Engineer: The target is an asparaginase from Actinomycetota, possibly a single domain of it: MTADQPTSTADITVLATGGTIDKIYAIAGQLEIGPPAAQRLLEALTTDLRIELRSVLAKDSLDLTPADRRTLADALDEVGTRSVVITHGTDTLAETAGYLDEHGAGTAKVVVLTGALQPAAMAVSDAALNLGAALMASQMLEAGVYVCMGGRVFPAGTVRKDPSTGRFLRTSPPAGRTRRHA

The starting design is a 93-residue helical minibinder: GKLEEITALRIASYLLVDQGSAQGARKGQVAFEQAARLVARYGTAEERAIARKIQASFKEYFKSEGDESRQIAKQIRKDLNQIMRLVKRRIDQ

Backbone model:
């Protein structure tokens, strides 16, 4: 009843961690991680959803340390909404999803990790599509940790990034190819 | 102008490499080679030296795999940032 009320007035929390989705062309001439791109993307959304955005980290996912992943998990514990979207660099996105799942993040929350192969700041980018899909997935799925990329949703631990194409693919073995009676 | 065109091609190269895939790196190499032709004609000696380093790094990238490939890709992005900063300073002068 009232004891089970969310501690936030928001419907969804977005936690930003950096990665390509957040890269900008800086005035000095370099590309670098800037403010969370989700801010501008969410401002473009005509909606009655109350979406809270927090910047937790601002790193390329290849630079994330175990301490950084712990920082993210701690921030997630403080989130008052059931629906959570995390924006994250794509190279270790699946690993972070597995980490959060192993540490119980999906017990009472729907936690959806997403990112982009092109910065949101570019005229042509997958960022808005992935964020929009992740927002929907966070509201529709059962409690758990998920990866939402490329129009697909994967439970944590079932997905990898293909190093040749950059596509997110299931890791399950092909049907009918399991070892039998070795 | 030519400096702006070189910059645009290098931003494109950076972003394609930043996708973190071999296909992205190949497309990034193609974009970079277009910029390199302009740098040979319109660049400074420092810019040309960094461009040659980037070209060599792309060749080494395609001979590598796994963590080595990711580290070479990071170095390519770092060197692209450096040459873009050099060109930006000349544009701003």
């Amino acid at each position: 009843m009232t004891a089970d009320q969310p501690t936030s007035t928001a419907d969804i929390t977005v936690l930003a961690t950096g990665g390509t989705i957040d890269k900008i062309y800086a005035i000095a001439g370099q590309l670098e991680i800037g403010p969370p791109a989700a801010q501008r993307l969410l401002e473009a959304l005509t909606t009655d959803l109350r979406i809270e955005l927090r910047s937790v980290l601002a790193k390329d996912s290849l630079d994330l340390t175990p301490a950084d992943r712990r920082t993210l998990a701690d921030a997630l514990d403080e989130v008052g909404t059931r629906s959570v979207v995390i924006t994250h660099g794509t190279d270790t996105l699946a690993e972070t999803a597995g980490y959060l799942d192993e540490h119980g993040a999906g017990t009472a929350k729907v936690v959806v990790l997403t990112g982009a192969l092109q910065p949101a700041a570019m005229a042509v980018s997958d960022a808005a599509l992935n964020l929009g899909a992740a927002l929907m997935a966070s509201q529709m799925l059962e409690a758990g940790v998920y990866v939402c990329m490329g129009g697909r949703v994967f439970p944590a631990g079932t997905v990898r990034k293909d190093p040749s194409t950059g596509r997110f693919l299931r890791t399950s073995p092909p049907a009918g190819r399991t070892r039998r009676h070795a | 102008g030519k400096l702006e065109e070189i910059t645009a091609l290098r931003i494109a190269s950076y972003l394609l490499v930043d996708q973190g895939s071999a296909q992205g790196a190949r497309k990034g190499q193609v974009a970079f080679e277009q910029a390199a032709r302009l740098v040979a004609r319109y660049g400074t000696a420092e810019e040309r030296a960094i461009a040659r380093k980037i070209q060599a790094s792309f060749k080494e990238y395609f001979k590598s795999e796994g963590d080595e490939s990711r580290q070479i890709a990071k170095q390519i992005r770092k060197d692209l940032n450096q040459i873009m900063r050099l060109v930006k300073r000349r544009i701003d002068q």

Where does it sit?

Analyst: On a target site combining a hydrophobic patch (L31, P119, M122), charged residues (K23, D60, D63) and a loop from P163 to T165. All structures and binding effects here are computed, and none has been measured.

Engineer: What about mutating the binder from A to V at position 22 and R to A at position 85?

Analyst: A22 makes backbone hydrogen bonds with target P163 and S164, while R85 rests against target Q30. Computed binding goes up, making this variant the incumbent, the design to build on and beat. Those contacts persist, and V22 adds packing against S164. That may help, though neither mutation is isolated.

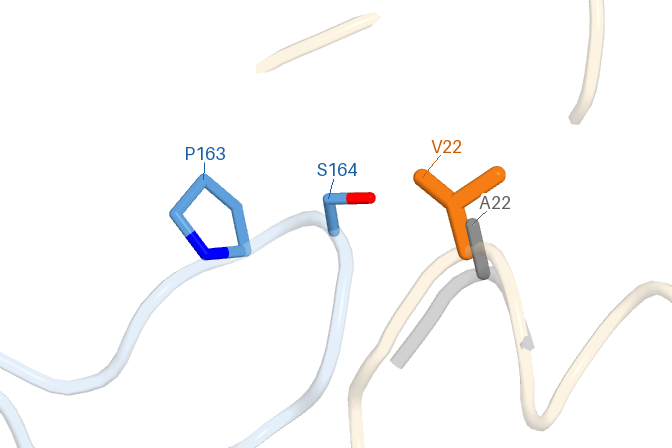
A to V at position 22 beside target P163 and S164, with the old side chain gray, the new orange and target residues blue. These views use one predicted model apiece and draw its polar contacts as dashes; some don't hold up in repeat predictions, and the text doesn't count them.

Engineer: And V to K at position 22, with A to R at position 85?

Analyst: V22 holds the target's P163–S164 backbone, and A85 meets target Q30. This variant underperforms badly in silico and has no reliable pose. Since the starting design accommodated R85, the long, charged lysine is the likelier cause.

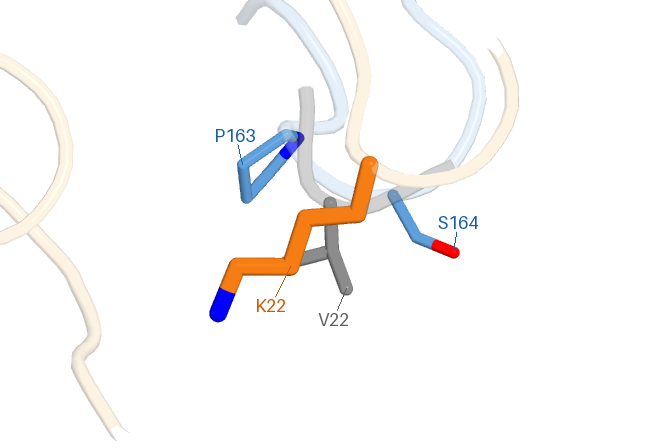
V to K at position 22, near target P163 and S164.

Engineer: R to Q at position 10 and M to N at position 84?

Analyst: R10 has no lasting target contact, and M84 only grazes target Y25, G29 and L31. Computed binding is essentially unchanged, so the incumbent stays. Q10 remains out of contact, N84 brushes G29, and binder D18 gains packing against target T20. Both mutated positions seem peripheral.

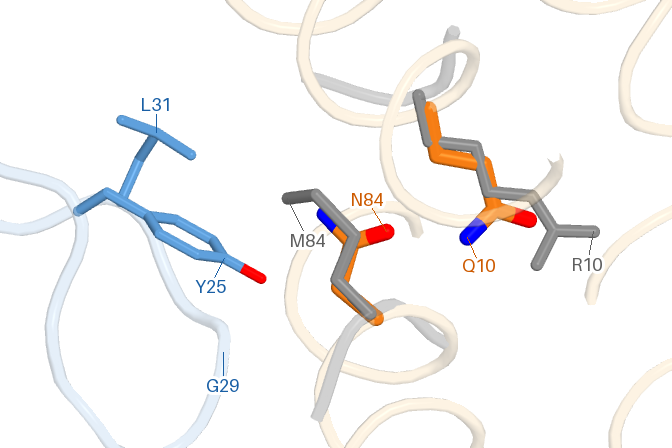
M to N at position 84 and R to Q at position 10, with target Y25, G29 and L31.

Engineer: L to M at position 15 and R to H at position 77?

Analyst: L15 covers the target's hydrophobic patch, and R77 lies near the like-charged target K23. Computed binding goes down sharply, and the binder's placement becomes uncertain. Flexible methionine may fit the patch less snugly, but histidine could also be responsible.

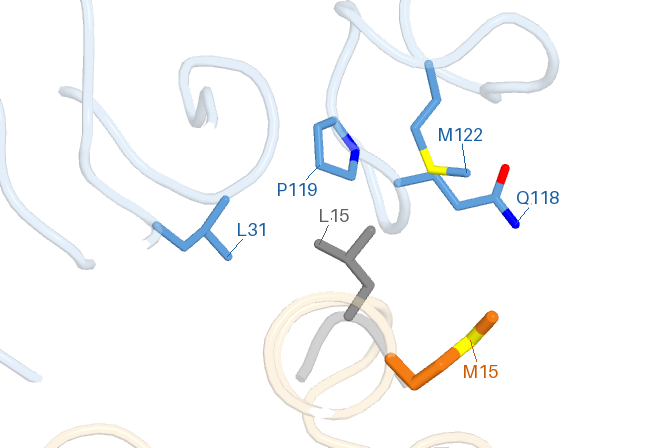
L to M at position 15, among target L31, P119 and M122.

Engineer: L to W at position 15, S to V at position 21 and A to T at position 85?

Analyst: The old residues touch the target's hydrophobic patch, T165 and Q30, respectively. This is a far poorer predicted binder, with no dependable pose. Tryptophan may be too large for leucine's space.

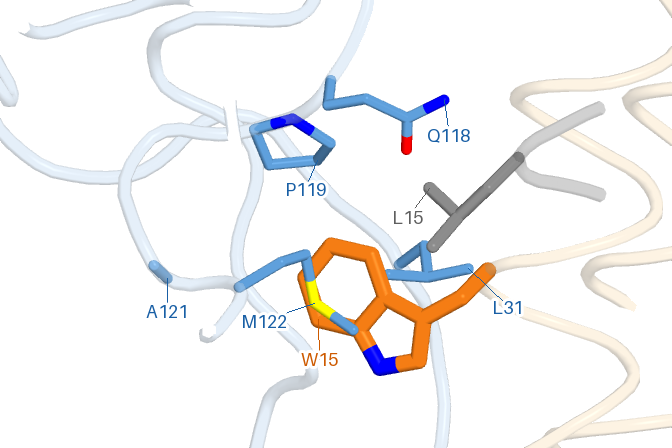
L to W at position 15, overlaid on the incumbent's pose near target L31, P119 and M122.

Engineer: T to E at position 7, K to P at position 59 and R to A at position 89?

Analyst: T7 skims target Y25, while K59 and R89 make no regular target contact. The variant heavily underperforms in silico and cannot be placed reliably. Proline, lacking a backbone NH, may disrupt the binder's third helix.

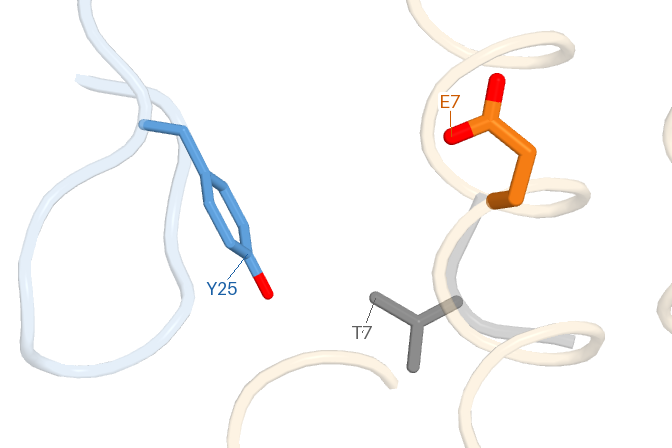
T to E at position 7, overlaid on the incumbent's pose near target Y25.

Engineer: Y to W at position 14 and D to W at position 18?

Analyst: Y14 hydrogen-bonds to target K23 and leans on target L31. D18 forms a salt bridge with K23 and a hydrogen bond with target T20. Computed binding goes down steeply, leaving no trustworthy pose. Two bulky rings probably crowd this polar spot.

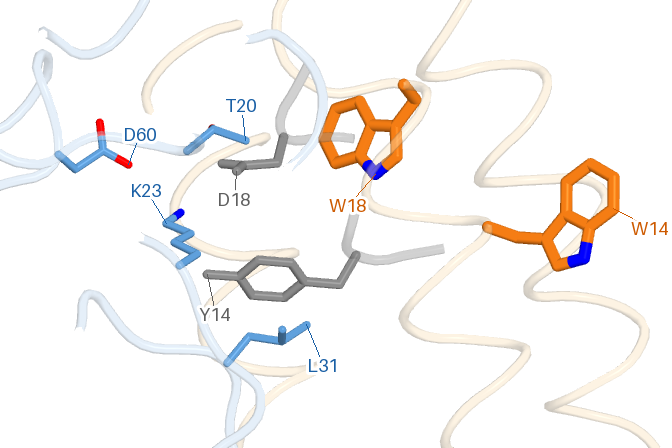
Y to W at position 14 and D to W at position 18, overlaid on the incumbent's pose by target T20, K23, L31 and D60.

Engineer: D to S at position 18 and Q to E at position 19?

Analyst: Besides engaging target T20 and K23, D18 sits near the like-charged target D60. Q19 touches target L117 and has a backbone hydrogen bond to target K161. The variant performs about equally in silico and is not kept. S18 merely grazes T20, while E19 retains both contacts and adds a hydrogen bond to target Q118. That bond, or reduced repulsion, may offset the lost salt bridge.

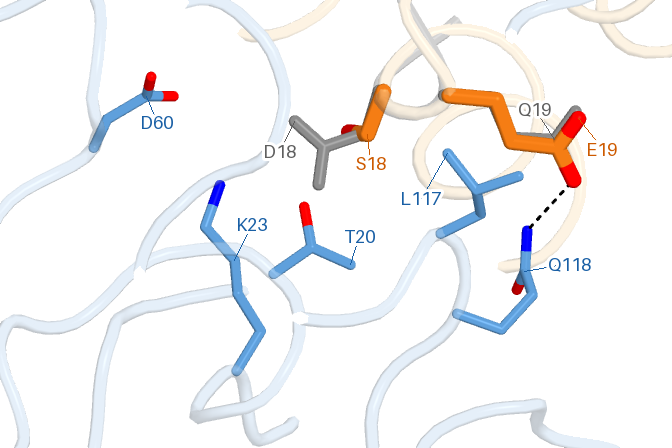
D to S at position 18 and Q to E at position 19, with target T20, K23, D60, L117 and Q118.

Engineer: S to A at position 21, N to L at position 81 and A to Q at position 85?

Analyst: S21 touches target T165, N81 and A85 meet target Q30, and N81 hydrogen-bonds to the target's L31 backbone. The result is a much poorer predicted binder, its pose unresolved. Leucine's side chain cannot make that hydrogen bond, which may contribute.

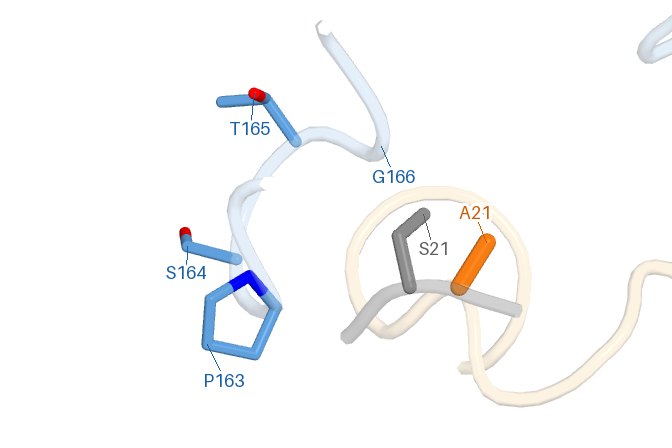
S to A at position 21, overlaid on the incumbent's pose beside target P163 to G166.

Engineer: Y to E at position 14 and R to Y at position 77?

Analyst: Both old residues neighbor target K23, and Y14 also covers target L31. Computed binding goes far down, and no convincing pose emerges. Losing the ring over L31 is one plausible cause.

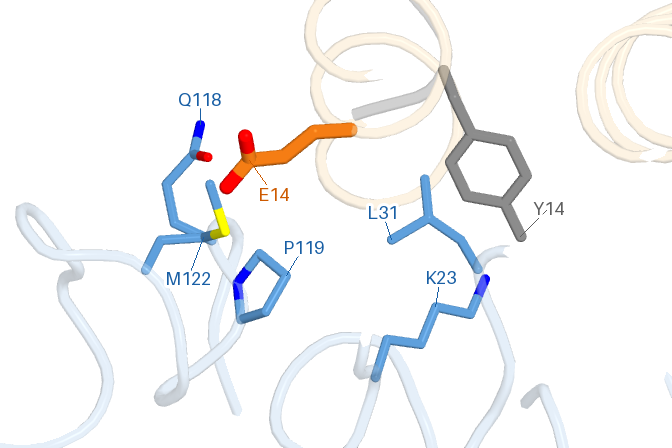
Y to E at position 14, overlaid on the incumbent's pose near target K23 and L31.

Engineer: Q to A at position 23 and R to K at position 77?

Analyst: Binder Q23 rests on target T165 and bonds to the target's S164 backbone, while R77 is near target K23. This variant underperforms greatly in silico. A23 keeps the backbone bond but loses T165, and binder A85 loses target Q30. K77, still near K23, gains a salt bridge to target D60. The lost packing may outweigh that gain.

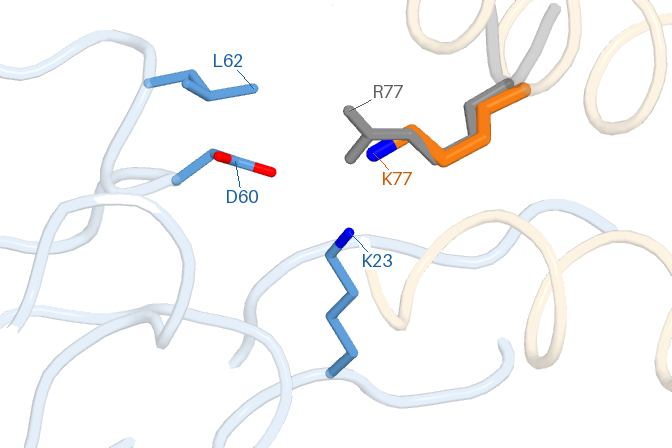
R to K at position 77, with target K23, D60 and L62.

Engineer: Q to Y at position 23 and N to Y at position 81?

Analyst: Q23 and N81 hydrogen-bond to the target backbone at S164 and L31, respectively. Computed binding goes down markedly, with no secure placement. The rings may be too bulky for such close approaches.

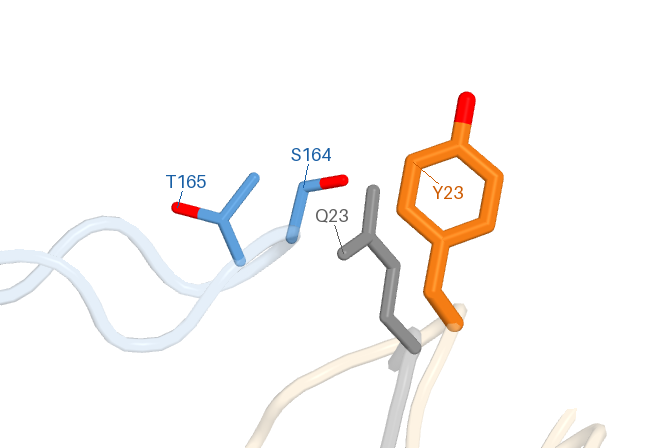
Q to Y at position 23, overlaid on the incumbent's pose beside target S164 and T165.

Engineer: L to H at position 15, S to Y at position 21 and V to Y at position 22?

Analyst: L15 sits on the target's hydrophobic patch, while S21 and V22 line its P163–T165 loop. This is a far poorer predicted binder, lacking a credible pose. Polarity on the patch or crowding at the loop could explain it.

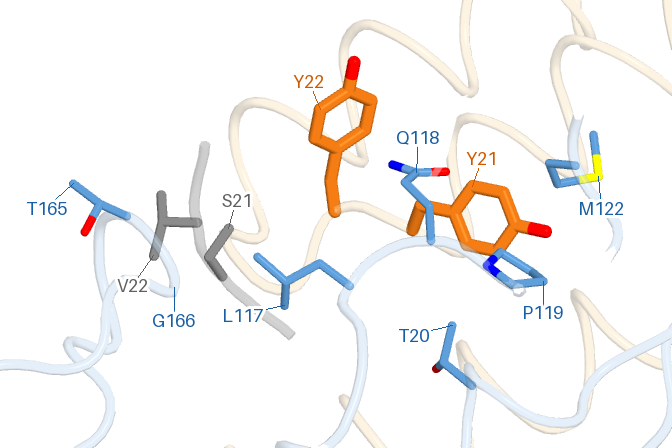
S to Y at position 21 and V to Y at position 22, overlaid on the incumbent's pose near target L117, Q118 and T165.

Engineer: Q to W at position 19 and A to W at position 85?

Analyst: Q19 contacts target L117 and K161, and A85 abuts target Q30. In silico the variant underperforms by a wide margin, and its pose is uncertain. Either position may lack room for tryptophan.

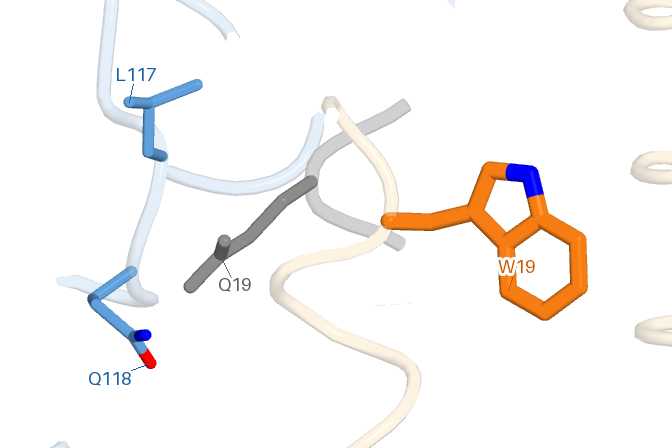
Q to W at position 19, beside target L117 and Q118.

Engineer: R to Q at position 10, R to A at position 89 and Q to S at position 93?

Analyst: None of these residues steadily touches the target. The variant outperforms the incumbent in silico and replaces it. The new residues also stay out of contact, although binder N81 gains a backbone hydrogen bond to target Q30. The contacts do not clearly explain the improvement.

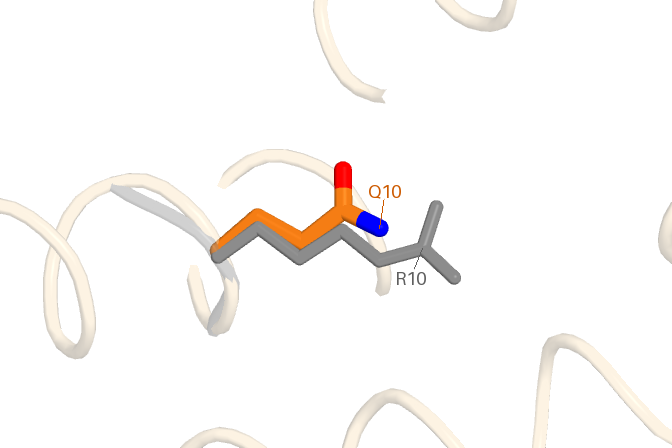
R to Q at position 10, with no target residue close enough to show.

Engineer: T to E at position 7 and A to E at position 12?

Analyst: T7 only brushes target Y25, and A12 has no consistent target contact. Computed binding goes up, and both mutations are kept. E7 packs against Y25 and hydrogen-bonds to it, while E12 remains unengaged. Binder R77 gains a salt bridge to target D60, and binder A85 a backbone bond to target G29. Hydrogen bonds from binder N81 to target Q30 and binder K88 to target I27 disappear. Glutamate's longer reach may help, though E12 could contribute. With E7 and A89 both now accepted, proline looks the likelier culprit in their earlier variant.

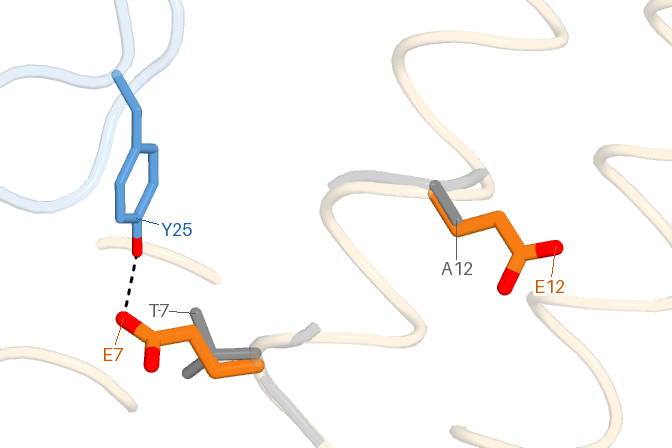
T to E at position 7 and A to E at position 12, with target Y25.

Engineer: Which design is best overall?

Analyst: This incumbent, a far better predicted binder than the start, carrying E7, Q10, E12, V22, A85, A89 and S93: GKLEEIEALQIESYLLVDQGSVQGARKGQVAFEQAARLVARYGTAEERAIARKIQASFKEYFKSEGDESRQIAKQIRKDLNQIMALVKARIDS

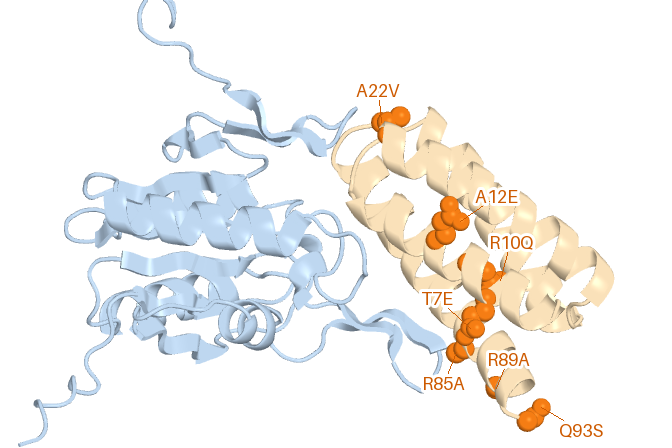
The final complex, with the target pale blue, the binder pale orange and side chains changed from the start as orange spheres.

Engineer: So what does this target want from a binder?

Analyst: In the binder's first helix, the predictions favor leucine at 15 on the hydrophobic patch, tyrosine at 14 spanning target K23 and L31, and E7 and I11 against target Y25. Positions 18 and 19 suit polar side chains, with some latitude. Compact S21 and V22, followed by Q23, fit the target's P163–T165 loop. In the fourth helix, the favored design has basic K74 and R77 facing target D63 and D60, N81 bonding to the target's L31 backbone, and a small residue at 85.

The mutations came in groups, so these individual preferences are inferences. Overall, the predictions favor keeping that close fit while avoiding new bulky aromatics at the interface, replacements for L15, and proline within a helix.